# Editing a nanobody against an arginine repressor

The target was an arginine repressor sequence from a termite gut metagenome: MQFSNNLAVIKTRPGYASGMAYDIDNRECRDILGTVAGDDTIILVLREKTKADAIRNFLSNIIPNV

The starting nanobody, numbered sequentially along its chain, was: QVQLVESGGGLVQAGGSLRLSCAASRSLDDFISIGWYRQAPGKQRELVADIVSLSYLRYADSVKGRFTIARDNAKNTAYLQMNSLKPEDTAVYYCNAVDRKDDDVELWGQGTQVTVSS

The predicted pose of the binder on its target:
């Protein structure tokens, strides 16, 4: 998972991005404004000043290699 | 050592039902995916159904509406309920799981034969 300003980019196995993004959206994290999923890529839009470690901890049981 | 053990295969008449079980030696929460692939003689292995992440279900088009995948976390077991079986469903069914922490780690069961007679 890589961060750029208020965006996070997650690479997945091909075909897994939609399922993982669906589960992220269902968690309703305040710091995640939304997700966009392709086939192997998820983009998270984060609130400004969101700490990377907080997001890594929040997603630790959904996302591999966190 | 992590192991996947399938059961529930066998011979059944067309229109019948079978339930496959895949018992894992660890919590199903340790996997980013768990499900089944199948391979008929002379054909490539294909995805039948799996559960991705927490609850995202995937089904092959050929089995939608007839097969249902579910999990029982208390028993570390995934189930494939196969209804309205057709001779075309005849194959060896393999349980498959991908590790949650390292999605390059993929596990396969030994396979269970499902034979659907007309």
């Amino acid at each position: 998972m890589q961060f750029s300003n208020n965006l996070a980019v997650i690479k997945t196995r091909p075909g897994y991005a939609s399922g993982m993004a669906y589960d992220i959206d269902n968690r309703e994290c305040r710091d995640i404004l939304g997700t966009v999923a392709g086939d192997d890529t998820i983009i998270l839009v984060l609130r400004e000043k969101t700490k990377a470690d907080a997001i890594r901890n929040f997603l630790s049981n959904i996302i591999p290699n966190v | 050592q992590v192991q996947l053990v399938e059961s529930g295969g066998g011979l059944v008449q067309a229109g019948g039902s079978l339930r496959l079980s895949c018992a894992a030696s660890r919590s199903l929460d340790d996997f980013i995916s768990i499900g089944w692939y199948r391979q008929a003689p002379g054909k490539q292995r294909e995805l039948v159904a799996d559960i991705v992440s927490l609850s995202y279900l995937r089904y092959a088009d050929s089995v939608k509406g007839r097969f249902t995948i579910a999990r029982d976390n208390a028993k570390n077991t995934a189930y494939l309920q196969m209804n309205s079986l057709k001779p075309e469903d005849t194959a060896v069914y393999y349980c498959n799981a991908v590790d949650r922490k390292d999605d390059d780690v993929e596990l396969w069961g030994q396979g269970t034969q499902v034979t659907v007679s007309s």

All structures and binding effects described here were computed, not measured.

## Candidate 1: D50S and L54P

The D50S/L54P variant was predicted to bind about as well as the starting design, which remained the current lead. In the binder's CDR2, neither Asp50 nor Ser50 made steady contact with the target. Leu54 had rested against target Asp23 and hydrogen-bonded to it through the backbone; proline, lacking an amide hydrogen, kept only the packing. Binder Ser53 and Ser55 also lost their hydrogen bonds to Asp23, and the contacts do not explain why these losses cost so little.

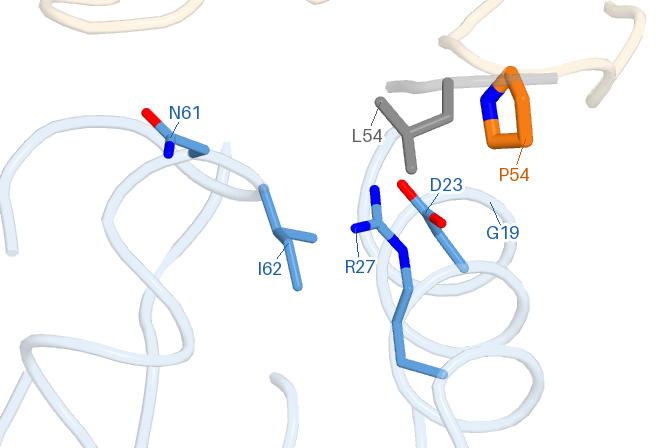
L54P near target Gly19, Asp23 and Ile62, with the old side chain in gray, the new one in orange and target residues in blue. Here and below, any dashes link polar atoms that lie close in one sampled model; the description keeps to bonds found in a majority of the models.

## Candidate 2: S33G and Y56N

In the model, S33G with Y56N left the binder better at binding the target. In CDR1, Ser33 had hydrogen-bonded to target Tyr16, which Gly33 only grazed. In CDR2, Tyr56 had covered target Ser18, Gly19 and Tyr22, whereas Asn56 met only Gly19. Binder Ser55 lost its bond to Asp23, but Asp103 in CDR3 gained one to target Asn65. Smaller residues may have let the loops settle more comfortably, though neither edit could be credited alone. This variant became the current lead.

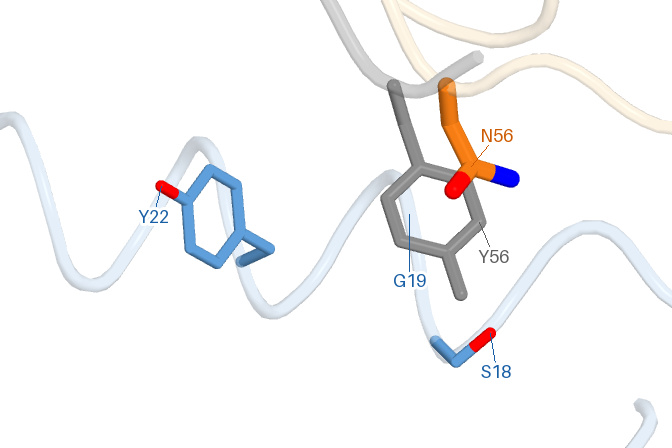
Y56N beside target Ser18, Gly19 and Tyr22.

## Candidate 3: N56Y and V98R

Judged against the current lead, N56Y with V98R greatly diminished predicted binding. Tyr56 regained its former contacts, but in CDR3, where Val98 had lain against target Arg13, Arg98 brought one positive charge close to another. The binder shifted, breaking the contacts of its Ile32, Arg58 and Lys101 with target Pro64, Tyr16 and Asn65, respectively. Repulsion was a plausible cause, although the returning tyrosine may have contributed. Neither edit was kept.

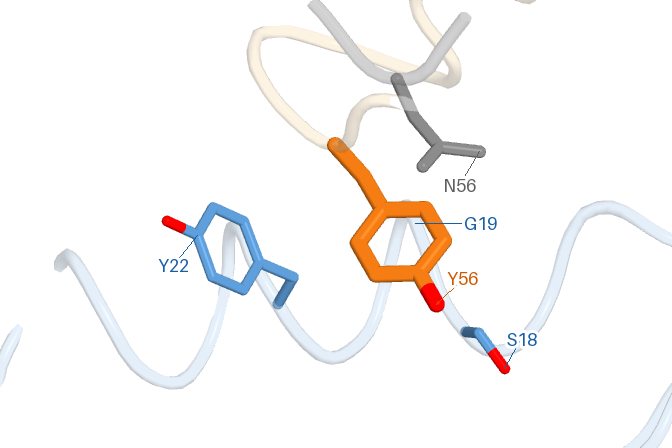
N56Y beside target Ser18, Gly19 and Tyr22.

## Candidate 4: G33N and R100H

Relative to the current lead, G33N with R100H made the modelled interaction much weaker, and both were discarded. The variant could not be placed reliably on the target. Arg100 in CDR3 had leaned on target Ile62 and hydrogen-bonded to its backbone, which the shorter histidine might not reach. Asn33 also added bulk where glycine had only brushed target Tyr16, so either edit could have been responsible.

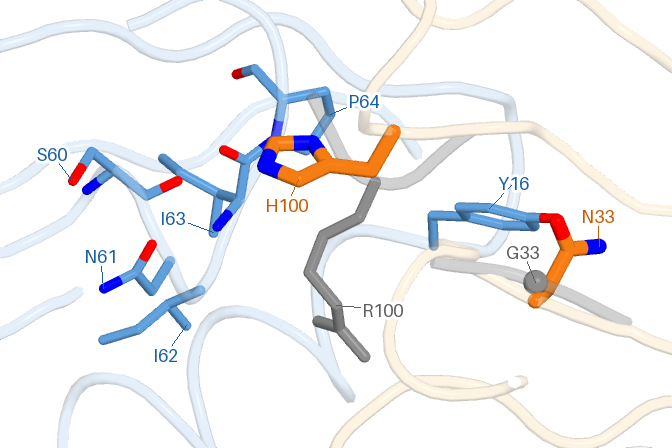
R100H and G33N laid onto the current lead's pose, near target Tyr16, Ile62 and Pro64.

## Candidate 5: L54R and R100M

With L54R and R100M, predicted binding went down steeply, so the current lead stood. No dependable binding geometry emerged. Arginine at binder position 54 might in principle have paired with target Asp23, but Met100 had no side-chain donor to replace the bond from Arg100 to the target's Ile62 backbone. The two effects could not be separated.

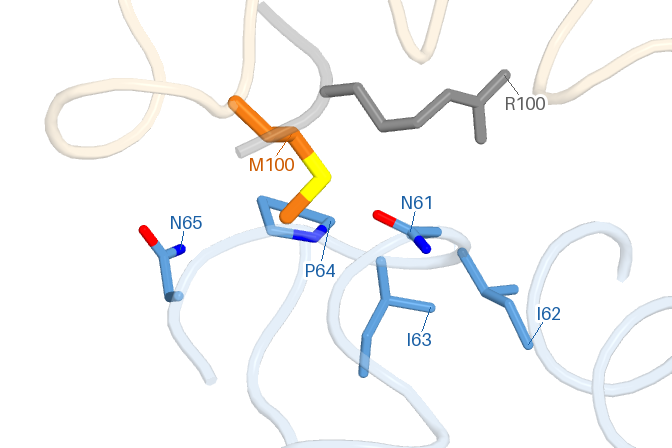
R100M laid onto the current lead's pose, near target Asn61, Ile62 and Pro64.

## Candidate 6: V52T and D102G

Computed engagement of the target by the V52T/D102G variant waned sharply, and it was set aside with its orientation uncertain. Val52 in CDR2 had sat against the ring of target Tyr16; threonine has a similar shape but swaps a methyl group for a polar hydroxyl. Asp102 had only skimmed target Pro64 and Asn65, yet glycine there may have loosened CDR3.

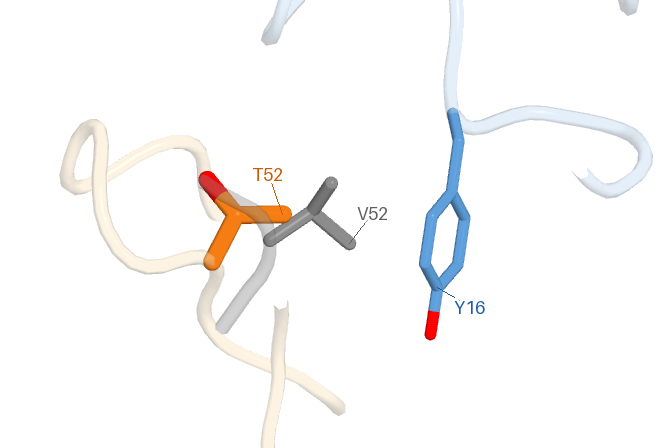
V52T laid onto the current lead's pose, beside target Tyr16.

## Candidate 7: S53N and K101T

The S53N/K101T variant behaved in the prediction as a severely compromised binder and was not retained. Its position on the target was unresolved. Binder Ser53 had fitted against target Met20 while hydrogen-bonding to Asp23, a space that asparagine may have crowded. Lys101 in CDR3 had bonded backbone to backbone with target Asn65, and the branched threonine may have disfavored that loop shape.

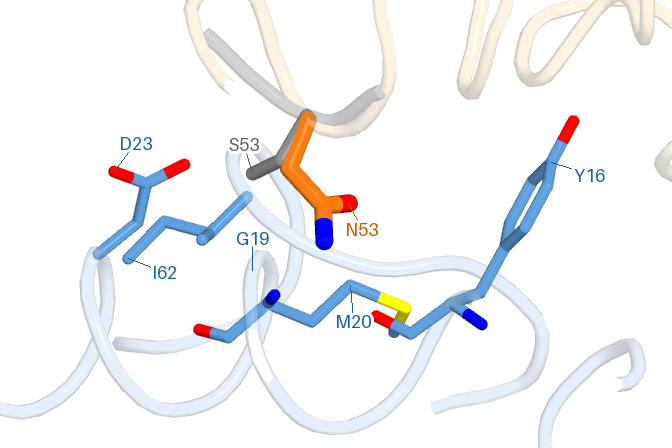
S53N laid onto the current lead's pose, near target Gly19, Met20 and Asp23.

## Candidate 8: I32L and V52I

In the model, I32L with V52I left the binder worse at binding the target, and the current lead was unchanged. Ile32 in CDR1 had bridged target Tyr16, Met20 and Pro64; Leu32 no longer reached Met20. Ile52 still met Tyr16. Binder Asn56 gained hydrogen bonds to target Asp23 and the Gly19 backbone, but Arg100 lost its bond to Ile62. Even conservative edits seemed able to upset the fit around this hydrophobic patch.

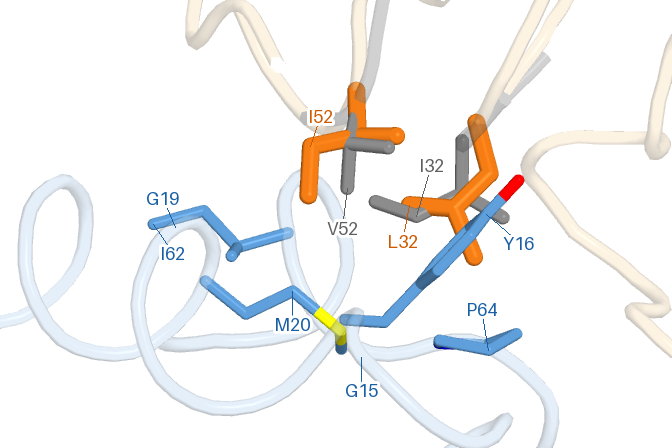
I32L and V52I near target Tyr16, Met20 and Pro64.

## Candidate 9: R100L

Judged against the current lead, R100L markedly diminished predicted binding and was rejected. The model found no trustworthy arrangement for the complex. Leucine can offer nonpolar packing but cannot reproduce arginine's hydrogen bond to the backbone of target Ile62. Because this edit stood alone, it tied the loss to binder position 100 and suggested that a hydrophobic side chain was insufficient there.

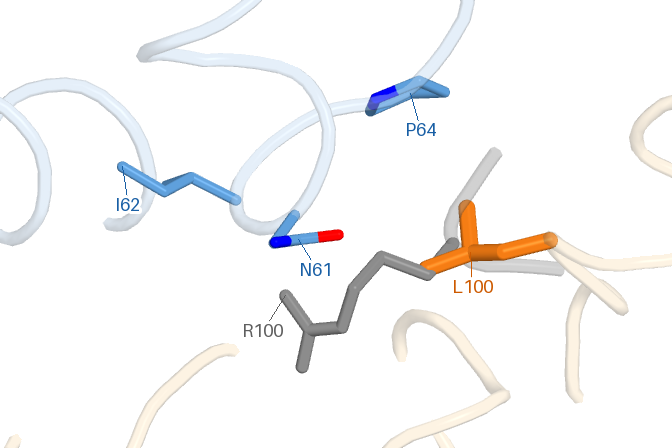
R100L laid onto the current lead's pose, near target Asn61, Ile62 and Pro64.

## Candidate 10: R58S

Relative to the current lead, R58S made the predicted interaction far weaker, so arginine stayed. Arg58 in CDR2 had lain along target Tyr16 and hydrogen-bonded to the Gly15 backbone. Serine was probably too short for either role, and the variant could not be positioned with confidence.

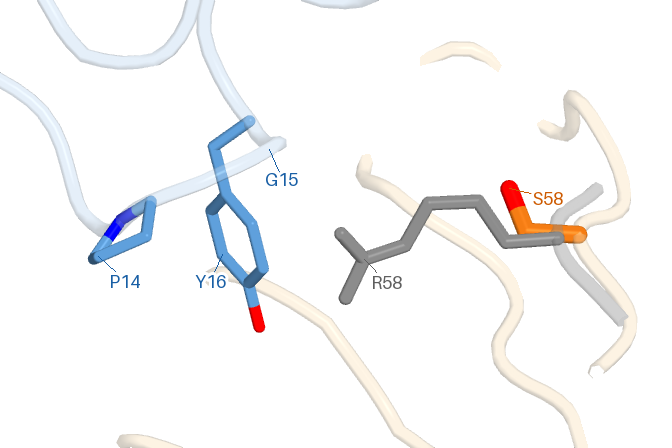
R58S laid onto the current lead's pose, near target Pro14, Gly15 and Tyr16.

## Candidate 11: S53G and V105I

With S53G and V105I, predicted binding went up, and both entered the current lead. Gly53 gave up serine's contact with target Met20 and its hydrogen bond to Asp23, which it now only brushed. Neither Val105 nor Ile105 in CDR3 touched the target steadily. Elsewhere, binder Arg58 gained a hydrogen bond to the backbone of target Pro14, and Val98 reached Tyr16. The benefit was probably indirect, through a resettling of the loops, and could not be assigned to one edit.

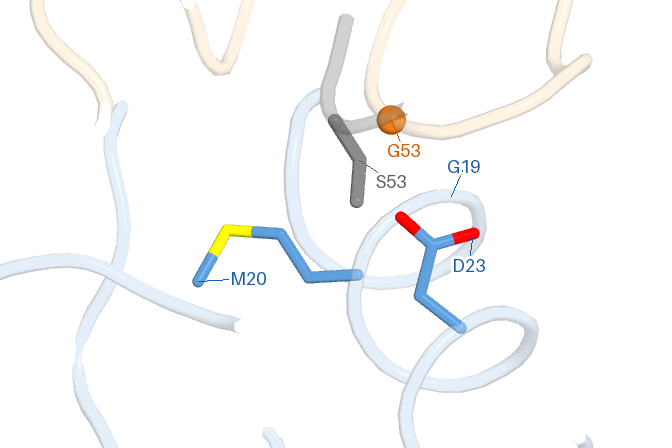
S53G near target Gly19, Met20 and Asp23.

## Candidate 12: L54S

Modelled engagement of the target by the L54S variant intensified, making it the current lead. By this stage binder Leu54 held target Asp23 only through a backbone hydrogen bond. Ser54 preserved that bond and also bonded through its side chain. A small hydroxyl donor is a natural partner for a carboxylate, which likely explained the gain from this lone edit.

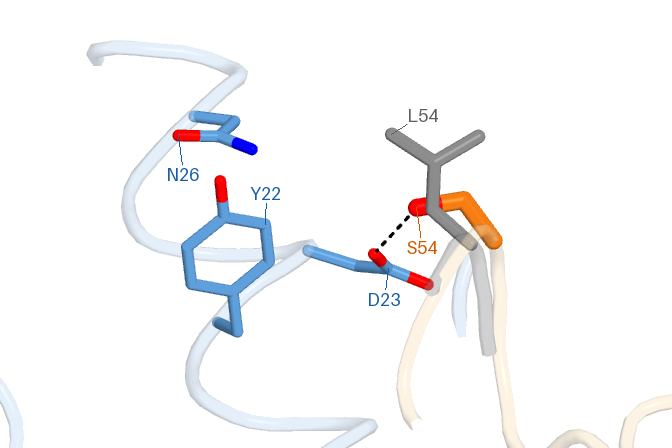
L54S near target Tyr22, Asp23 and Asn26.

## Candidate 13: R100I

Variant R100I was predicted to be a heavily compromised binder and was dropped. As with leucine at this position, no reliable complex was obtained. Isoleucine is shorter than arginine and wholly nonpolar, so the result again suggested that binder position 100 needed reach and a donor for the backbone of target Ile62.

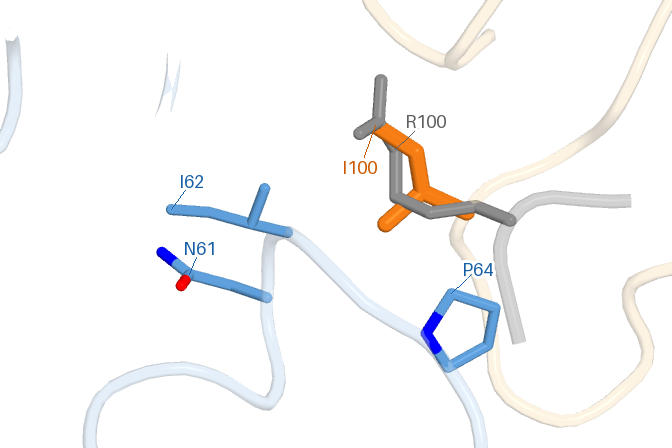
R100I near target Asn61, Ile62 and Pro64.

## Candidate 14: V52L and R58K

In the model, V52L with R58K left the binder much worse at binding the target, and neither edit was carried forward. Its placement was uncertain. Binder Val52 and Arg58 had both touched target Tyr16, with Arg58 also bonding to the Gly15 backbone. Lysine kept the charge but lacked arginine's flat guanidinium group, while leucine added bulk near the same ring; either might have spoiled the fit.

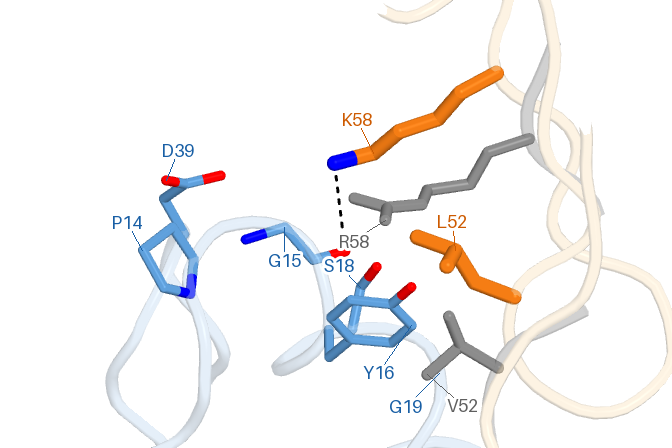
R58K and V52L near target Pro14, Gly15 and Tyr16.

## Candidate 15: K101S

Judged against the current lead, K101S greatly diminished computed binding and was not adopted. The model could not settle on a binding mode. Binder Lys101 had bonded to target Asn65 through backbone atoms that serine also possesses, so the contacts did not explain the loss. The lysine may have helped CDR3 hold its shape.

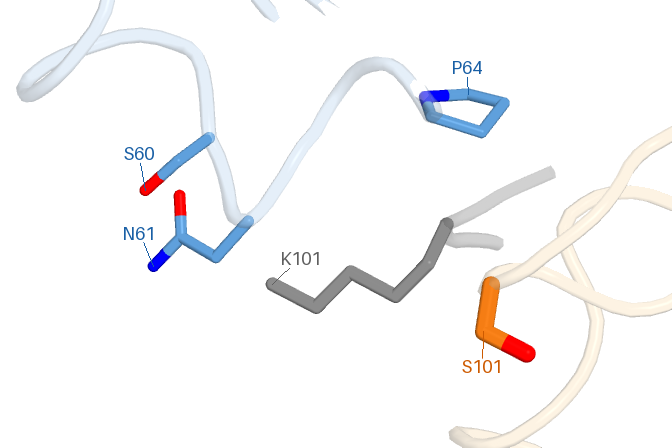
K101S near target Ser60, Asn61 and Pro64.

## Candidate 16: R58Y and R100K

Relative to the current lead, R58Y with R100K made the predicted interaction far weaker, and both arginines were retained. No convincing placement was found. The edits removed the guanidinium groups that had bonded to the target backbone at Gly15 and Ile62. Tyrosine and lysine can both donate hydrogen bonds, but with different geometry, and at least one was apparently a poor substitute.

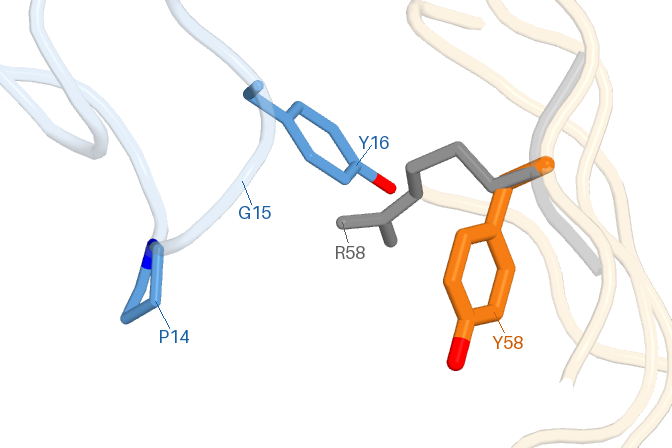
R58Y laid onto the current lead's pose, near target Pro14, Gly15 and Tyr16.

## Candidate 17: I32M and S54I

With I32M and S54I, predicted binding fell a long way, leaving the current lead in place. Binder Met32 kept target Tyr16 and Met20 but lost Pro64. Ile54 kept the backbone bond to target Asp23 but replaced serine's side-chain bond with simple packing. Both losses may have mattered, and a new salt bridge from binder Arg100 to Asp23 did not offset them.

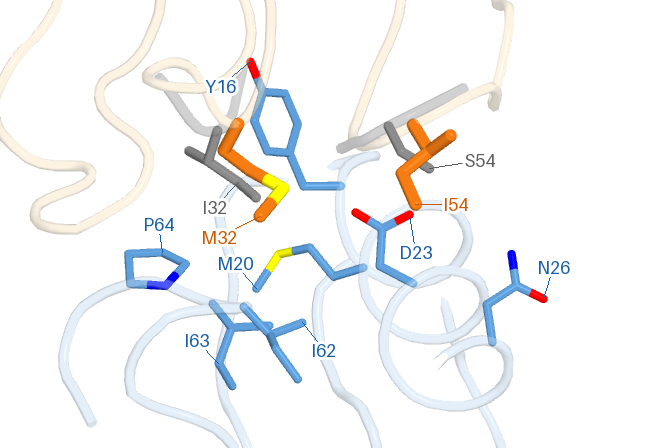
I32M and S54I near target Tyr16, Met20, Asp23 and Pro64.

## Candidate 18: R58N

Predicted engagement of the target by the R58N variant waned severely, and the edit was discarded. Binder Asn58 made no lasting contact, forfeiting arginine's hydrogen bond to target Gly15 and its packing against Gly15 and Tyr16. Together with the serine result, this suggested that polarity without length was not enough.

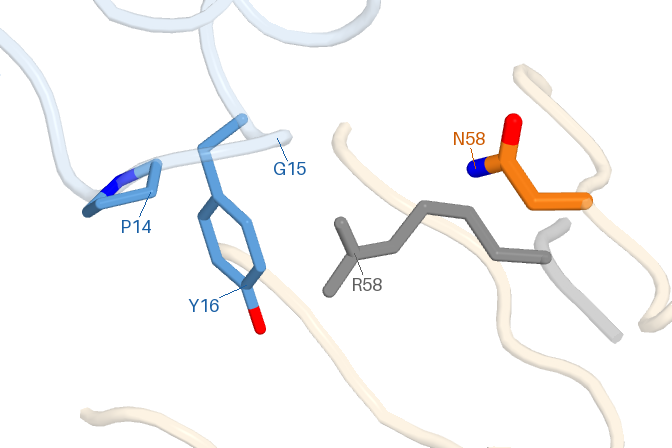
R58N near target Pro14, Gly15 and Tyr16.

## Candidate 19: S54Q and K101L

The S54Q/K101L variant behaved in the model as a badly compromised binder and did not replace the current lead. Binder Gln54 kept the backbone bond to target Asp23 but lost the side-chain bond. Leu101 preserved the backbone bond to target Asn65 and added contact with Asn61, while binder Arg100 settled against Ile62. Losing the serine hydroxyl may have contributed, but the contacts did not fully account for so large a decline.

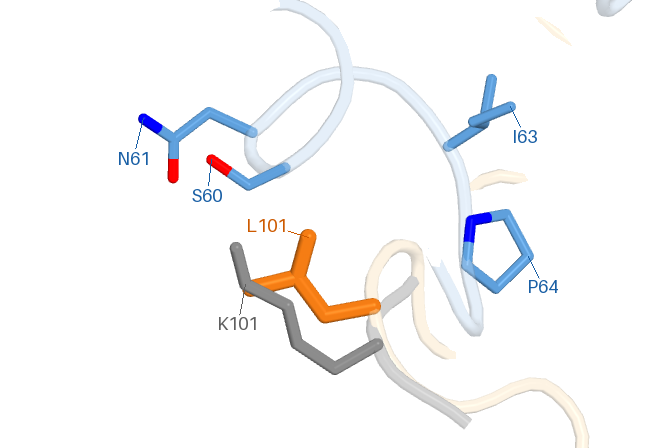
K101L near target Ser60, Asn61 and Pro64.

## The final design

The best design was candidate 12, which carried S33G, S53G, L54S, Y56N and V105I. It was predicted to bind far better than the starting nanobody, and its interface was modelled with confidence.

Its sequence was: QVQLVESGGGLVQAGGSLRLSCAASRSLDDFIGIGWYRQAPGKQRELVADIVGSSNLRYADSVKGRFTIARDNAKNTAYLQMNSLKPEDTAVYYCNAVDRKDDDIELWGQGTQVTVSS

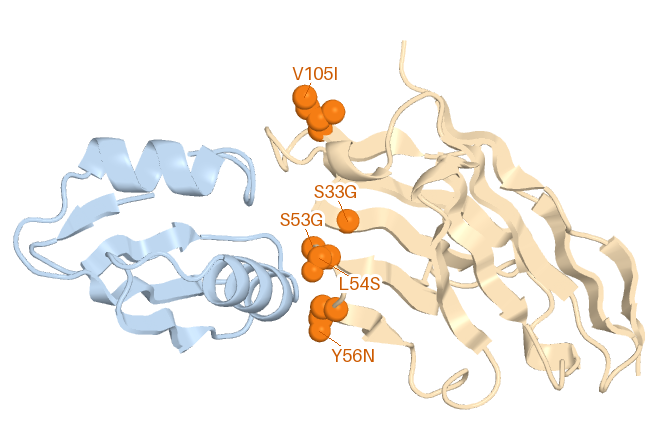
The final complex, with the target in pale blue, the binder in pale orange and side chains that differ from the start as orange spheres.

## What the predictions favored

The predictions favored a close nonpolar fit around target Tyr16, supplied by binder Ile32, Val52 and Val98, with Ile32 also reaching target Met20 and Pro64. On either side, they favored arginines at binder positions 58 and 100, bonded to the target backbone at Gly15 and Ile62. Every variant that replaced either arginine fared much worse.

At target Asp23, the preferred partner was a small hydroxyl donor, binder Ser54. Small residues at binder positions 33, 53 and 56 also accompanied gains, although each arrived with another edit. In CDR3, Lys101 and Asp103 held target Asn65, while Asp103 and Glu106 engaged target Arg13, the latter through a salt bridge. Neither of these acidic residues was varied.

The predictions argued against shortening either arginine or replacing Lys101. Less firmly, because the evidence came from paired edits, they disfavored a positive charge beside target Arg13, reshaping binder Ile32 or Val52, and adding bulk at binder positions 33, 53 and 54.